Mutating a nanobody against a DUF3293 domain-containing protein

The target is a DUF3293 domain-containing protein from Alcaligenaceae.

Target sequence: MPNTSNSVCIRQAFDAARYVIEAPGADIVLHIGQASTAARALLIALEANCAALITAYNPGGCVVDHAINQAAQRALQRDTEALGLTSMQGYNSAEDGSPPIEPTVVLFRPSQAEADALAQRYGQLAYVLLGQEGMPVLRWL

Starting nanobody, numbered sequentially like the target: EVQLVESGGGLVQAGESLRLSCAASGSSFRWIWSGWYRQPPGKQREGVAAITIQLLRIYAESVKGRFAISKANAKNTVYLQMNSLRPEDTAVYYCKVIVNGADYWGQGTQVTVSS

Folding the sequences together gives this model.
């Protein structure tokens, strides 16, 4: 039965997951708590002091029907376009690169309030904050 | 533990409406996400509509504009208003809620739309 132990497993899975930015030339793979030289270089190139990686897939850390996930992700993309911020596409996967594969929007220079509001709107437990040094961390909501 | 009870299913003719309810019981919890799925005869279960804690409503294309999801937080209840029903909407409808990283399903309620 899902309960407190399921919540611990979800946090461990989020910590262990691969978070990928689909950047021109080559994908940038992020691991929570490990600074990425490629991510730092990307931020510098875009004159950005931060980025947020947000998905609308599988709210609450629970698998949701593909059609509903896709509709939610399209809505998230429209919301991010309305903000007028620079963005890229990405995805996350399990630690070994296996499913579930969840598309993300990579937003550059969002305020914390903007990123929090987007993630909460789509029922997400957390999103990835990428700091100026290229260090990804989870922001739990 | 969360227990979900669906109600409101039945037999209707095409073009008519039904309103499904899904009442949740249990100690205090925050619904991050709630929604409705359906399983048509001989087919896999598919998502129909969802509503998030921030009241964002999401619909499958086949029901968009005809179905409306809502919830009453004070009653721990989620609703699905189904208008302009079609024979292809015939299915067992299940509600689902997500709380604290866990999902819970109802037992299902039959909706049959005759031509």
């Amino acid at each position: 039965m899902p309960n407190t132990s399921n919540s611990v497993c979800i946090r461990q899975a989020f910590d262990a997951a691969r978070y990928v930015i689909e950047a021109p030339g080559a994908d940038i793979v992020l691991h929570i708590g490990q600074a990425s030289t490629a991510a730092r270089a990307l931020l510098i190139a875009l004159e950005a002091n931060c980025a947020a990686l947000i998905t609308a897939y599988n709210p609450g850390g629970c698998v949701v029907d593909h059609a509903i996930n896709q509709a939610a992700q399209r809505a998230l993309q429209r919301d991010t376009e309305a903000l007028g911020l620079t963005s890229m596409q990405g995805y996350n996967s399990a630690e070994d690169g296996s499913p579930p594969i969840e598309p993300t929007v990579v937003l550059f220079r969002p305020s914390q309030a903007e990123a929090d509001a987007l993630a909460q709107r789509y029922g997400q437990l957390a999103y990835v904050l990428l700091g100026q040094e290229g260090m990804p961390v989870l922001r739990w909501l | 533990e969360v227990q979900l009870v669906e109600s409101g299913g039945g037999l209707v003719q095409a073009g008519e409406s039904l309103r499904l309810s899904c009442a949740a019981s249990g100690s205090s919890f925050r619904w991050i996400w709630s929604g409705w799925y359906r399983q048509p005869p001989g087919k896999q279960r598919e998502g129909v509509a969802a509503i998030t804690i921030q009241l964002l409503r999401i619909y499958a294309e086949s029901v968009k504009g005809r179905f409306a999801i809502s919830k009453a937080n004070a009653k721990n209840t989620v609703y699905l208003q189904m208008n302009s029903l079609r024979p292809e909407d015939t299915a067992v409808y299940y509600c689902k809620v997500i709380v604290n990283g866990a999902d819970y399903w109802g037992q299902g309620t039959q909706v049959t739309v005759s031509s």

All structures and binding changes here are computed predictions, not measurements.

The predicted effect of D103W on binding, judged against the starting nanobody, is a large reduction. D103, in CDR3, rests against the target's C62, and with tryptophan there the model finds no reliable complex. The bulky indole probably does not fit where the short acidic side chain sat.

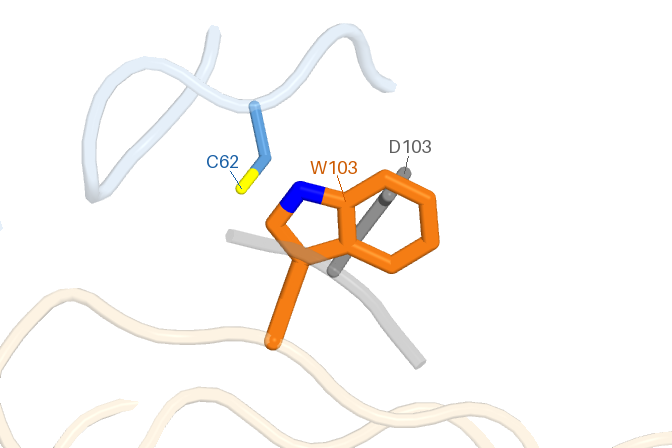
D103W beside target C62, with the old side chain gray, the new one orange and the target's residues blue. In every panel, a dashed line is a polar contact in that particular model; some don't hold up in repeat predictions, and the text doesn't count them.

The L56W and I98N variant is predicted to bind far less tightly than the current lead, still the starting nanobody. L56 in CDR2 lies against target R121 and Y122, while I98 in CDR3 covers target P59, G60 and C62. The variant's placement is uncertain, and either added bulk at 56 or polarity at 98 could be responsible.

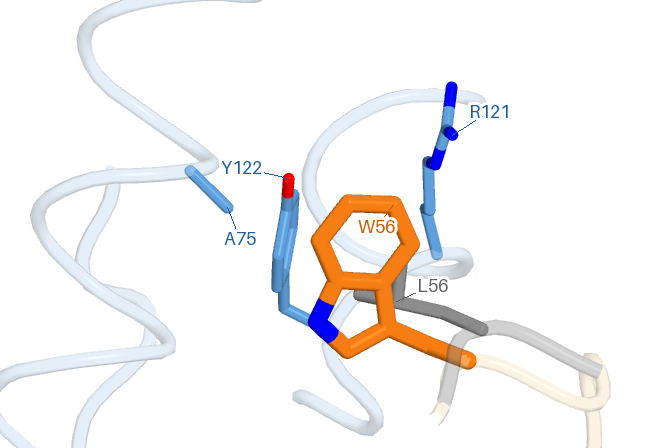
L56W with target A75, R121 and Y122.

With I53V and I58S, both in CDR2, the modelled grip is much looser. I53 only grazes target Q120, but I58 sits on I68, A71 and A72 of a target helix. No dependable structure emerges. Putting a small, polar serine on that nonpolar patch is the likelier cause, though the mutations are not separated.

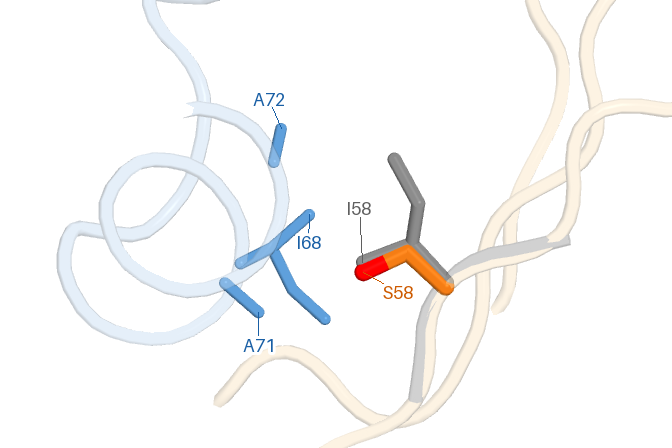
I58S, superimposed on the lead's pose, with target I68, A71 and A72.

Predicted binding after L56I deteriorates sharply. The model can no longer settle on a binding arrangement, although isoleucine matches leucine in size. It branches closer to the backbone, which suggests that contact with target R121 and Y122 depends on shape as well as hydrophobicity.

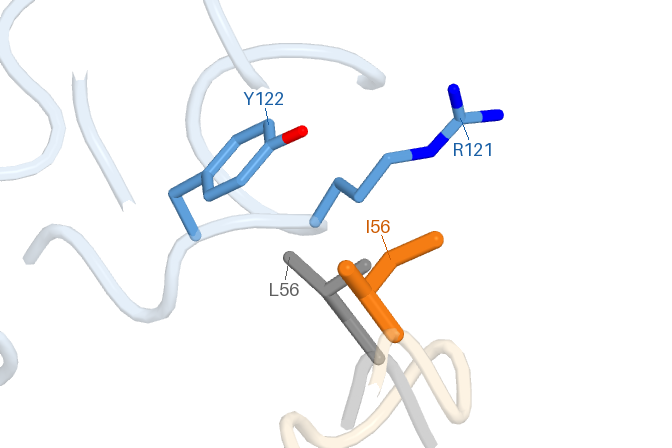
L56I with target R121 and Y122.

Under I98M, computed affinity falls steeply, and the complex becomes uncertain. Methionine is nonpolar too, but longer and more flexible, so it may fit the target's P59, G60 and C62 loop less snugly than isoleucine.

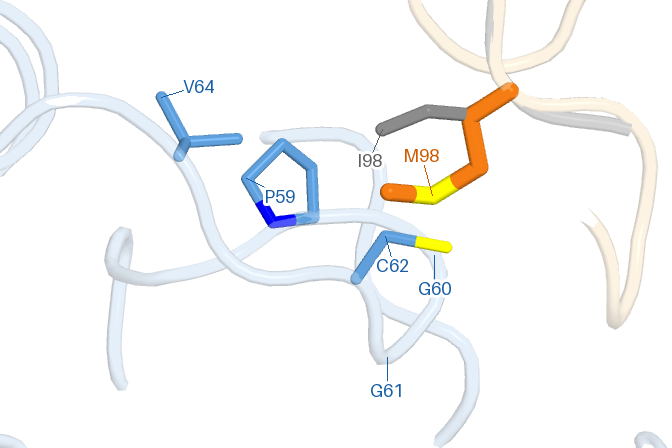
I98M, superimposed on the lead's pose, with target P59, G60, C62 and V64.

Together, Y59F and K96D cause a large reduction in predicted binding. Y59 in CDR2 only brushes target I68 and A71, while K96 in CDR3 hydrogen-bonds to the backbone of target V63. The variant cannot be placed reliably. Aspartate may be unwelcome beside backbone carbonyls and valines, but losing the tyrosine hydroxyl could also matter.

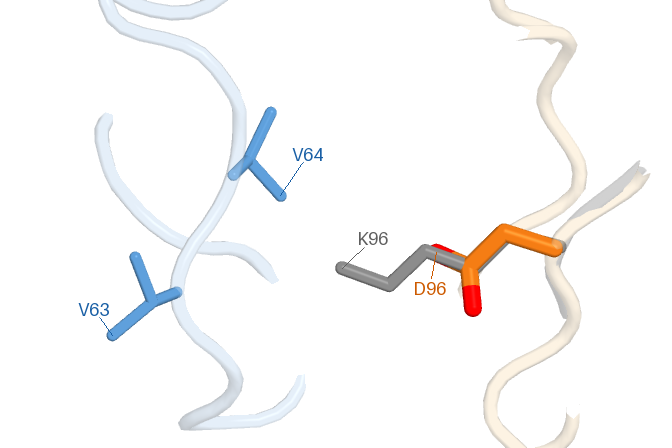
K96D, superimposed on the lead's pose, with target V63 and V64.

The complex with I32V and T52M is expected to be much weaker than the lead's. I32 in CDR1 contacts target G60 and G123. T52 in CDR2 touches target Y122 and hydrogen-bonds to the backbone of target R121. Valine shortens one side chain, while methionine lengthens the other and removes its hydroxyl. With no trustworthy structure, neither can be singled out.

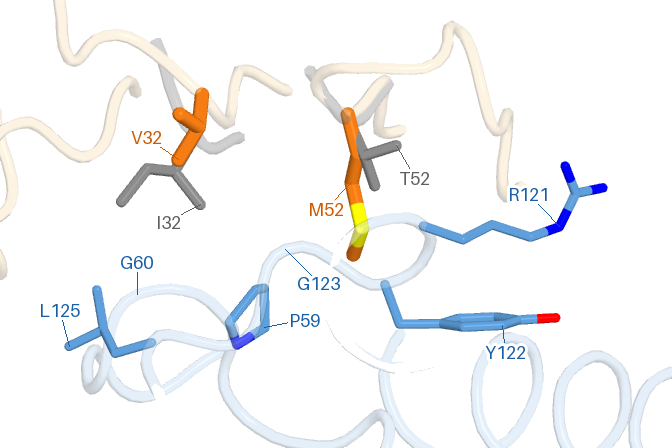
I32V and T52M, superimposed on the lead's pose, with target G60, R121, Y122 and G123.

The I98V variant's predicted grip is far looser, and its position on the target is unresolved. Valine is just one carbon smaller than isoleucine. Since the longer methionine also fares badly, the target's P59 to C62 loop seems to require a close match in shape.

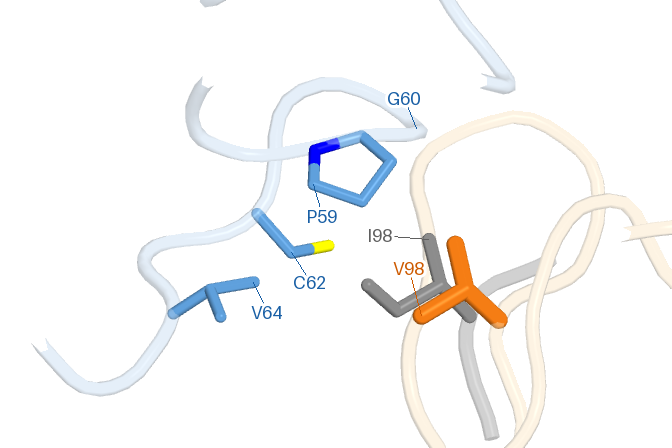
I98V with target P59, G60, C62 and V64.

Modelled binding after I32D deteriorates greatly, leaving no convincing complex. The isoleucine lies over target G60 and G123. Glycines offer no countercharge, so an aspartate here would probably give up water with little in return.

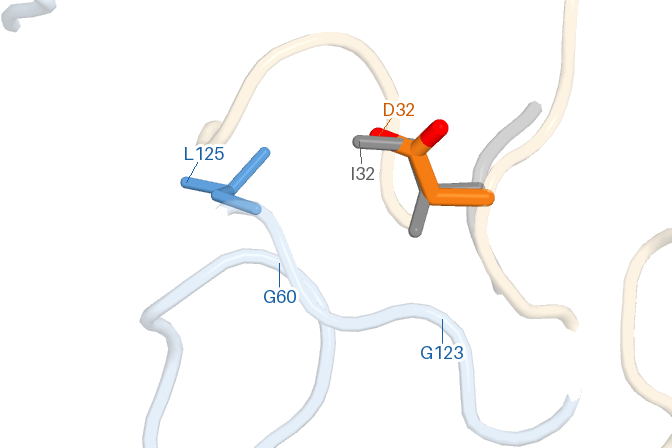
I32D with target G60, G123 and L125.

Under A50I and Y59M, predicted affinity drops a long way, and the binding geometry is in doubt. Both CDR2 residues sit at the margin of target I68, with Y59 also near target A71. Isoleucine might crowd position 50, but such light contacts do not explain the result.

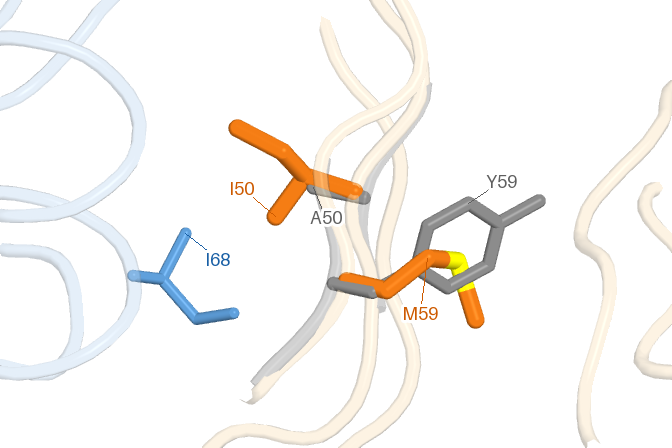
A50I and Y59M, superimposed on the lead's pose, with target I68.

The computed effect of Y59R is a reduction in binding, again without a reliable structure. The tyrosine hardly meets target I68 and A71, so contacts say little about why. It may instead help support the nanobody's own CDR2.

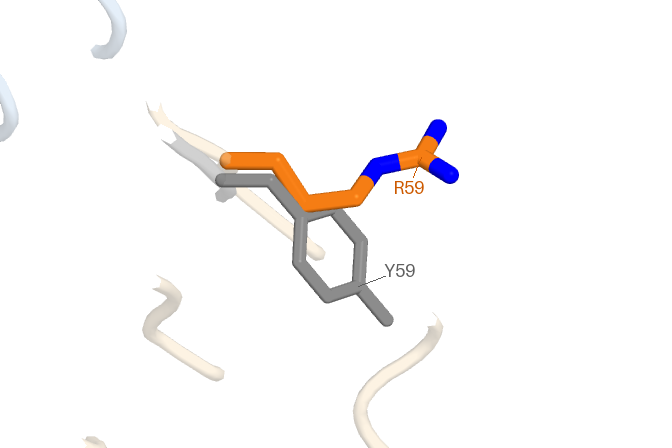
Y59R, with no target residue close enough to be drawn.

The G101S variant is predicted to bind more tightly than the current lead. G101 in CDR3 makes a backbone hydrogen bond to target N6, which serine trades for light contacts with target S5, I10, G60, C62 and L125. Elsewhere, the nanobody's I32 leaves target G60 and G123, and its T52 leaves target Y122. These contacts do not readily explain the gain, though serine may stiffen the loop. G101S is carried forward as the current lead.

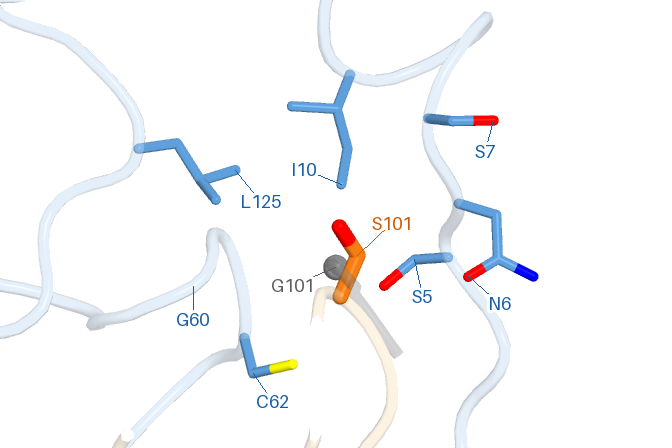
G101S with target S5, N6, I10, G60, C62 and L125.

Adding Q54D and K96W makes the modelled grip much tighter than the current lead's. In CDR2, Q54 rests on target R121, and aspartate keeps that contact while adding a salt bridge. At 96, tryptophan replaces lysine's hydrogen bond to the backbone of target V63 with packing against target V64.

Neighbors adjust too. The nanobody's W33, in CDR1, leaves target V64, settles against target Y122 and hydrogen-bonds to the backbone of target R121, a bond that the nanobody's T52 gives up. Its I32 regains target G123. Charge pairing and added nonpolar contact could both help, and this variant cannot divide the credit. Both mutations join G101S in the new lead.

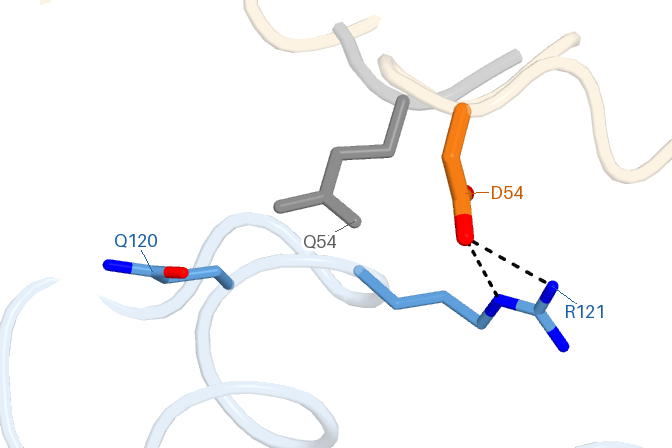
Q54D with target Q120 and R121.

After A50S and D54L, predicted binding deteriorates heavily relative to this lead, and no arrangement is well supported. Leucine cannot keep the salt bridge to target R121, and serine brings polarity near target I68. The lost charge is the more obvious suspect, although both may contribute.

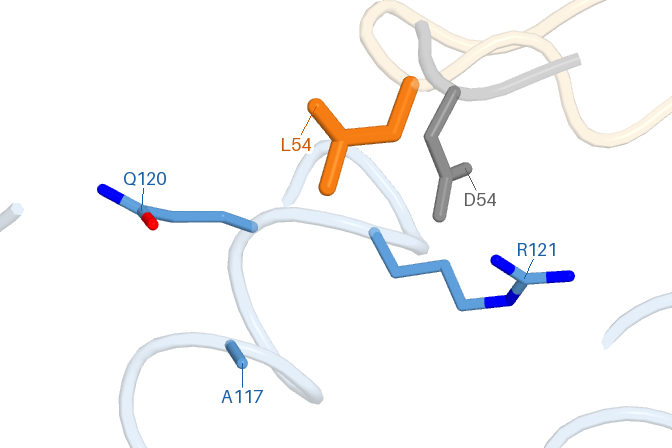
D54L with target A117, Q120 and R121.

Under W33L and I98T, expected affinity plunges, with no credible complex. In the lead, W33 contacts target P59, A72 and Y122 and hydrogen-bonds to the backbone of target R121, while I98 covers target P59 and C62. Leucine lacks the indole's breadth and its NH, and threonine is smaller and more polar than isoleucine. Either could be costly.

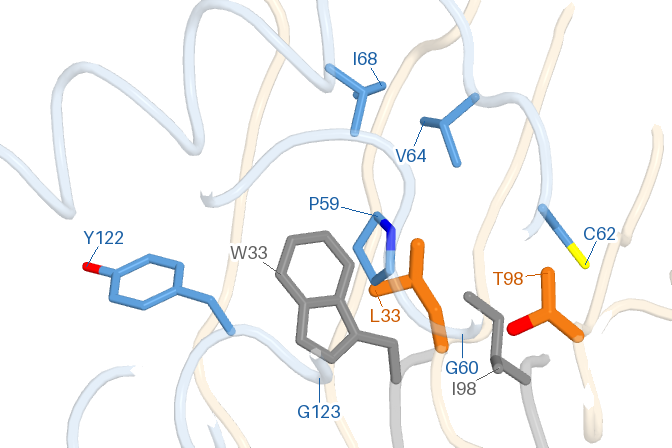
W33L and I98T with target P59, C62 and Y122.

The predicted effect of W33Y with I58W is a large reduction in binding. Y33 keeps target P59 but loses target A72, Y122 and the hydrogen bond to R121. W58 holds target I68 and A71 and exchanges A72 for A67. The nanobody's A50 gains target I68, while its T52 leaves target R121. Tyrosine apparently cannot span what tryptophan does, though the extra bulk at 58 may share the blame.

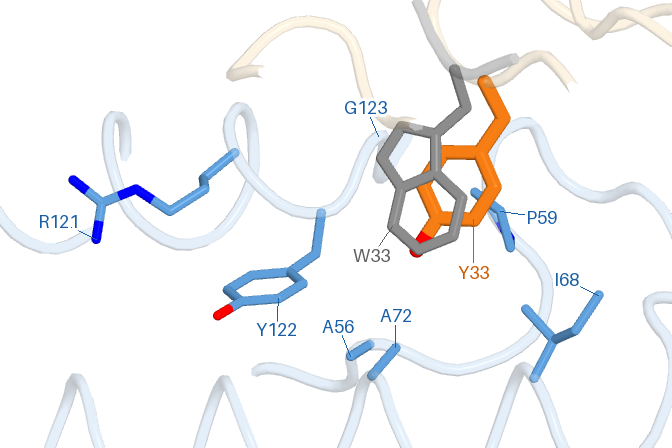
W33Y with target P59, A72, R121 and Y122.

The D54Q and A102Y variant is computed to bind far less tightly than the current lead. Glutamine loses the salt bridge and only skims target Q120 and R121. In CDR3, A102 scarcely reaches target C62, whereas tyrosine lies against target P2 and N6. The nanobody's W33 gains target I68 but loses its hydrogen bond to target R121, while its T52 and S101 lose target R121 and L125, respectively. The new contacts apparently fail to offset these losses.

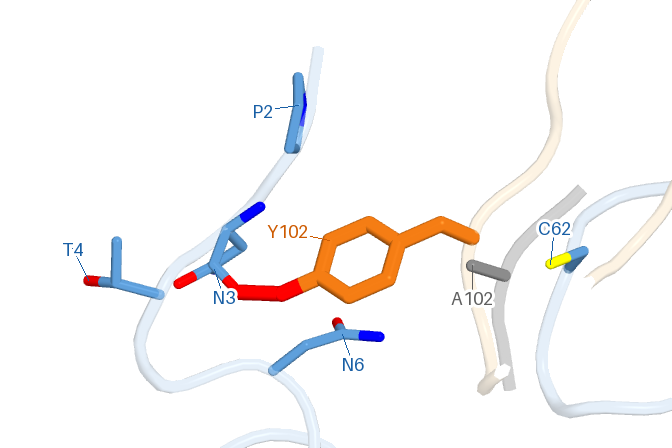
A102Y with target P2, N6 and C62.

With D54Y alone, the predicted grip is much looser. Tyrosine rests on target Q120 instead of pairing with target R121. The nanobody's W33 moves its hydrogen bond from the backbone of target R121 to that of Y122 and gains target I68. Its T52 and S101 lose the same contacts as in the previous variant, and its K64 comes near the like-charged target R78. As every variant lacking the lead's D54 fares badly, the salt bridge probably helps hold the surrounding interface in place.

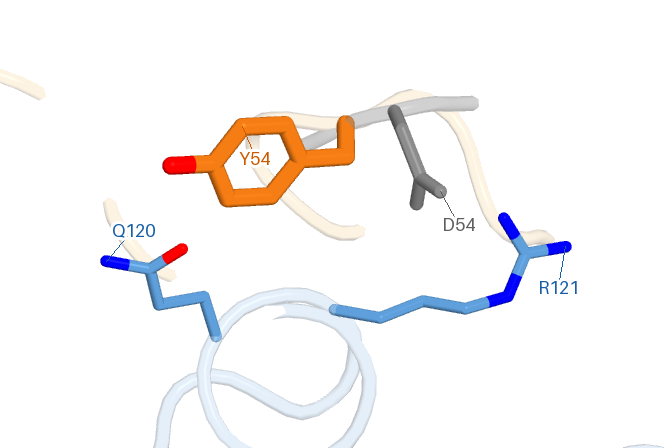
D54Y with target Q120 and R121.

The best design overall carries Q54D, K96W and G101S. It is predicted to bind far better than the starting nanobody, with a confidently modelled interface.

Final sequence: EVQLVESGGGLVQAGESLRLSCAASGSSFRWIWSGWYRQPPGKQREGVAAITIDLLRIYAESVKGRFAISKANAKNTVYLQMNSLRPEDTAVYYCWVIVNSADYWGQGTQVTVSS

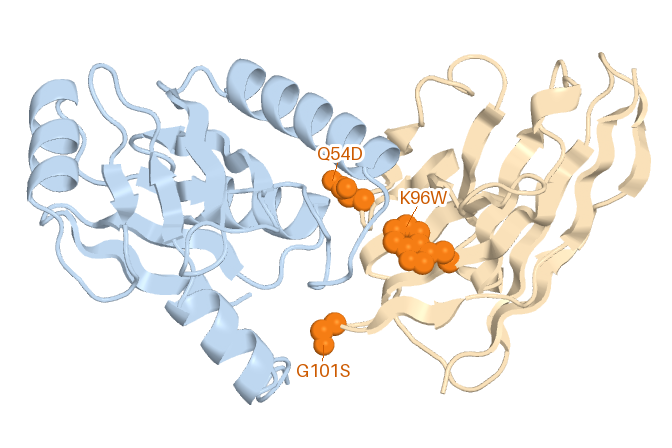
The final complex, with the target pale blue, the nanobody pale orange and the side chains of Q54D, K96W and G101S as orange spheres.

Around target R121 and Y122, the predictions favor aspartate at nanobody position 54 for the salt bridge, leucine at 56 for shape, and tryptophan at 33 to reach across to target P59 and hydrogen-bond to the target backbone. The nanobody's T52 and I32 complete this patch, against target R121 and G123.

Along the target's P59 to V64 loop, they favor isoleucine at 98, the compact D103 against target C62, and tryptophan at 96 against target V64, though that tryptophan arrives only together with Q54D. Serine is preferred to glycine at 101, near target L125. The nanobody's I58 suits the nonpolar helix face of target I68, A71 and A72. Framework residues Y37 and G47 hydrogen-bond to target D65 in both the starting and final designs, but their importance is untested.

The predictions argue against removing the charge at 54, adding one at 32, placing a large ring at 103, or replacing W33 or the lightly contacting Y59. Even conservative swaps at 56 and 98 are disfavored, so this target appears to need side chains of closely matched shape, with a negative charge facing its R121.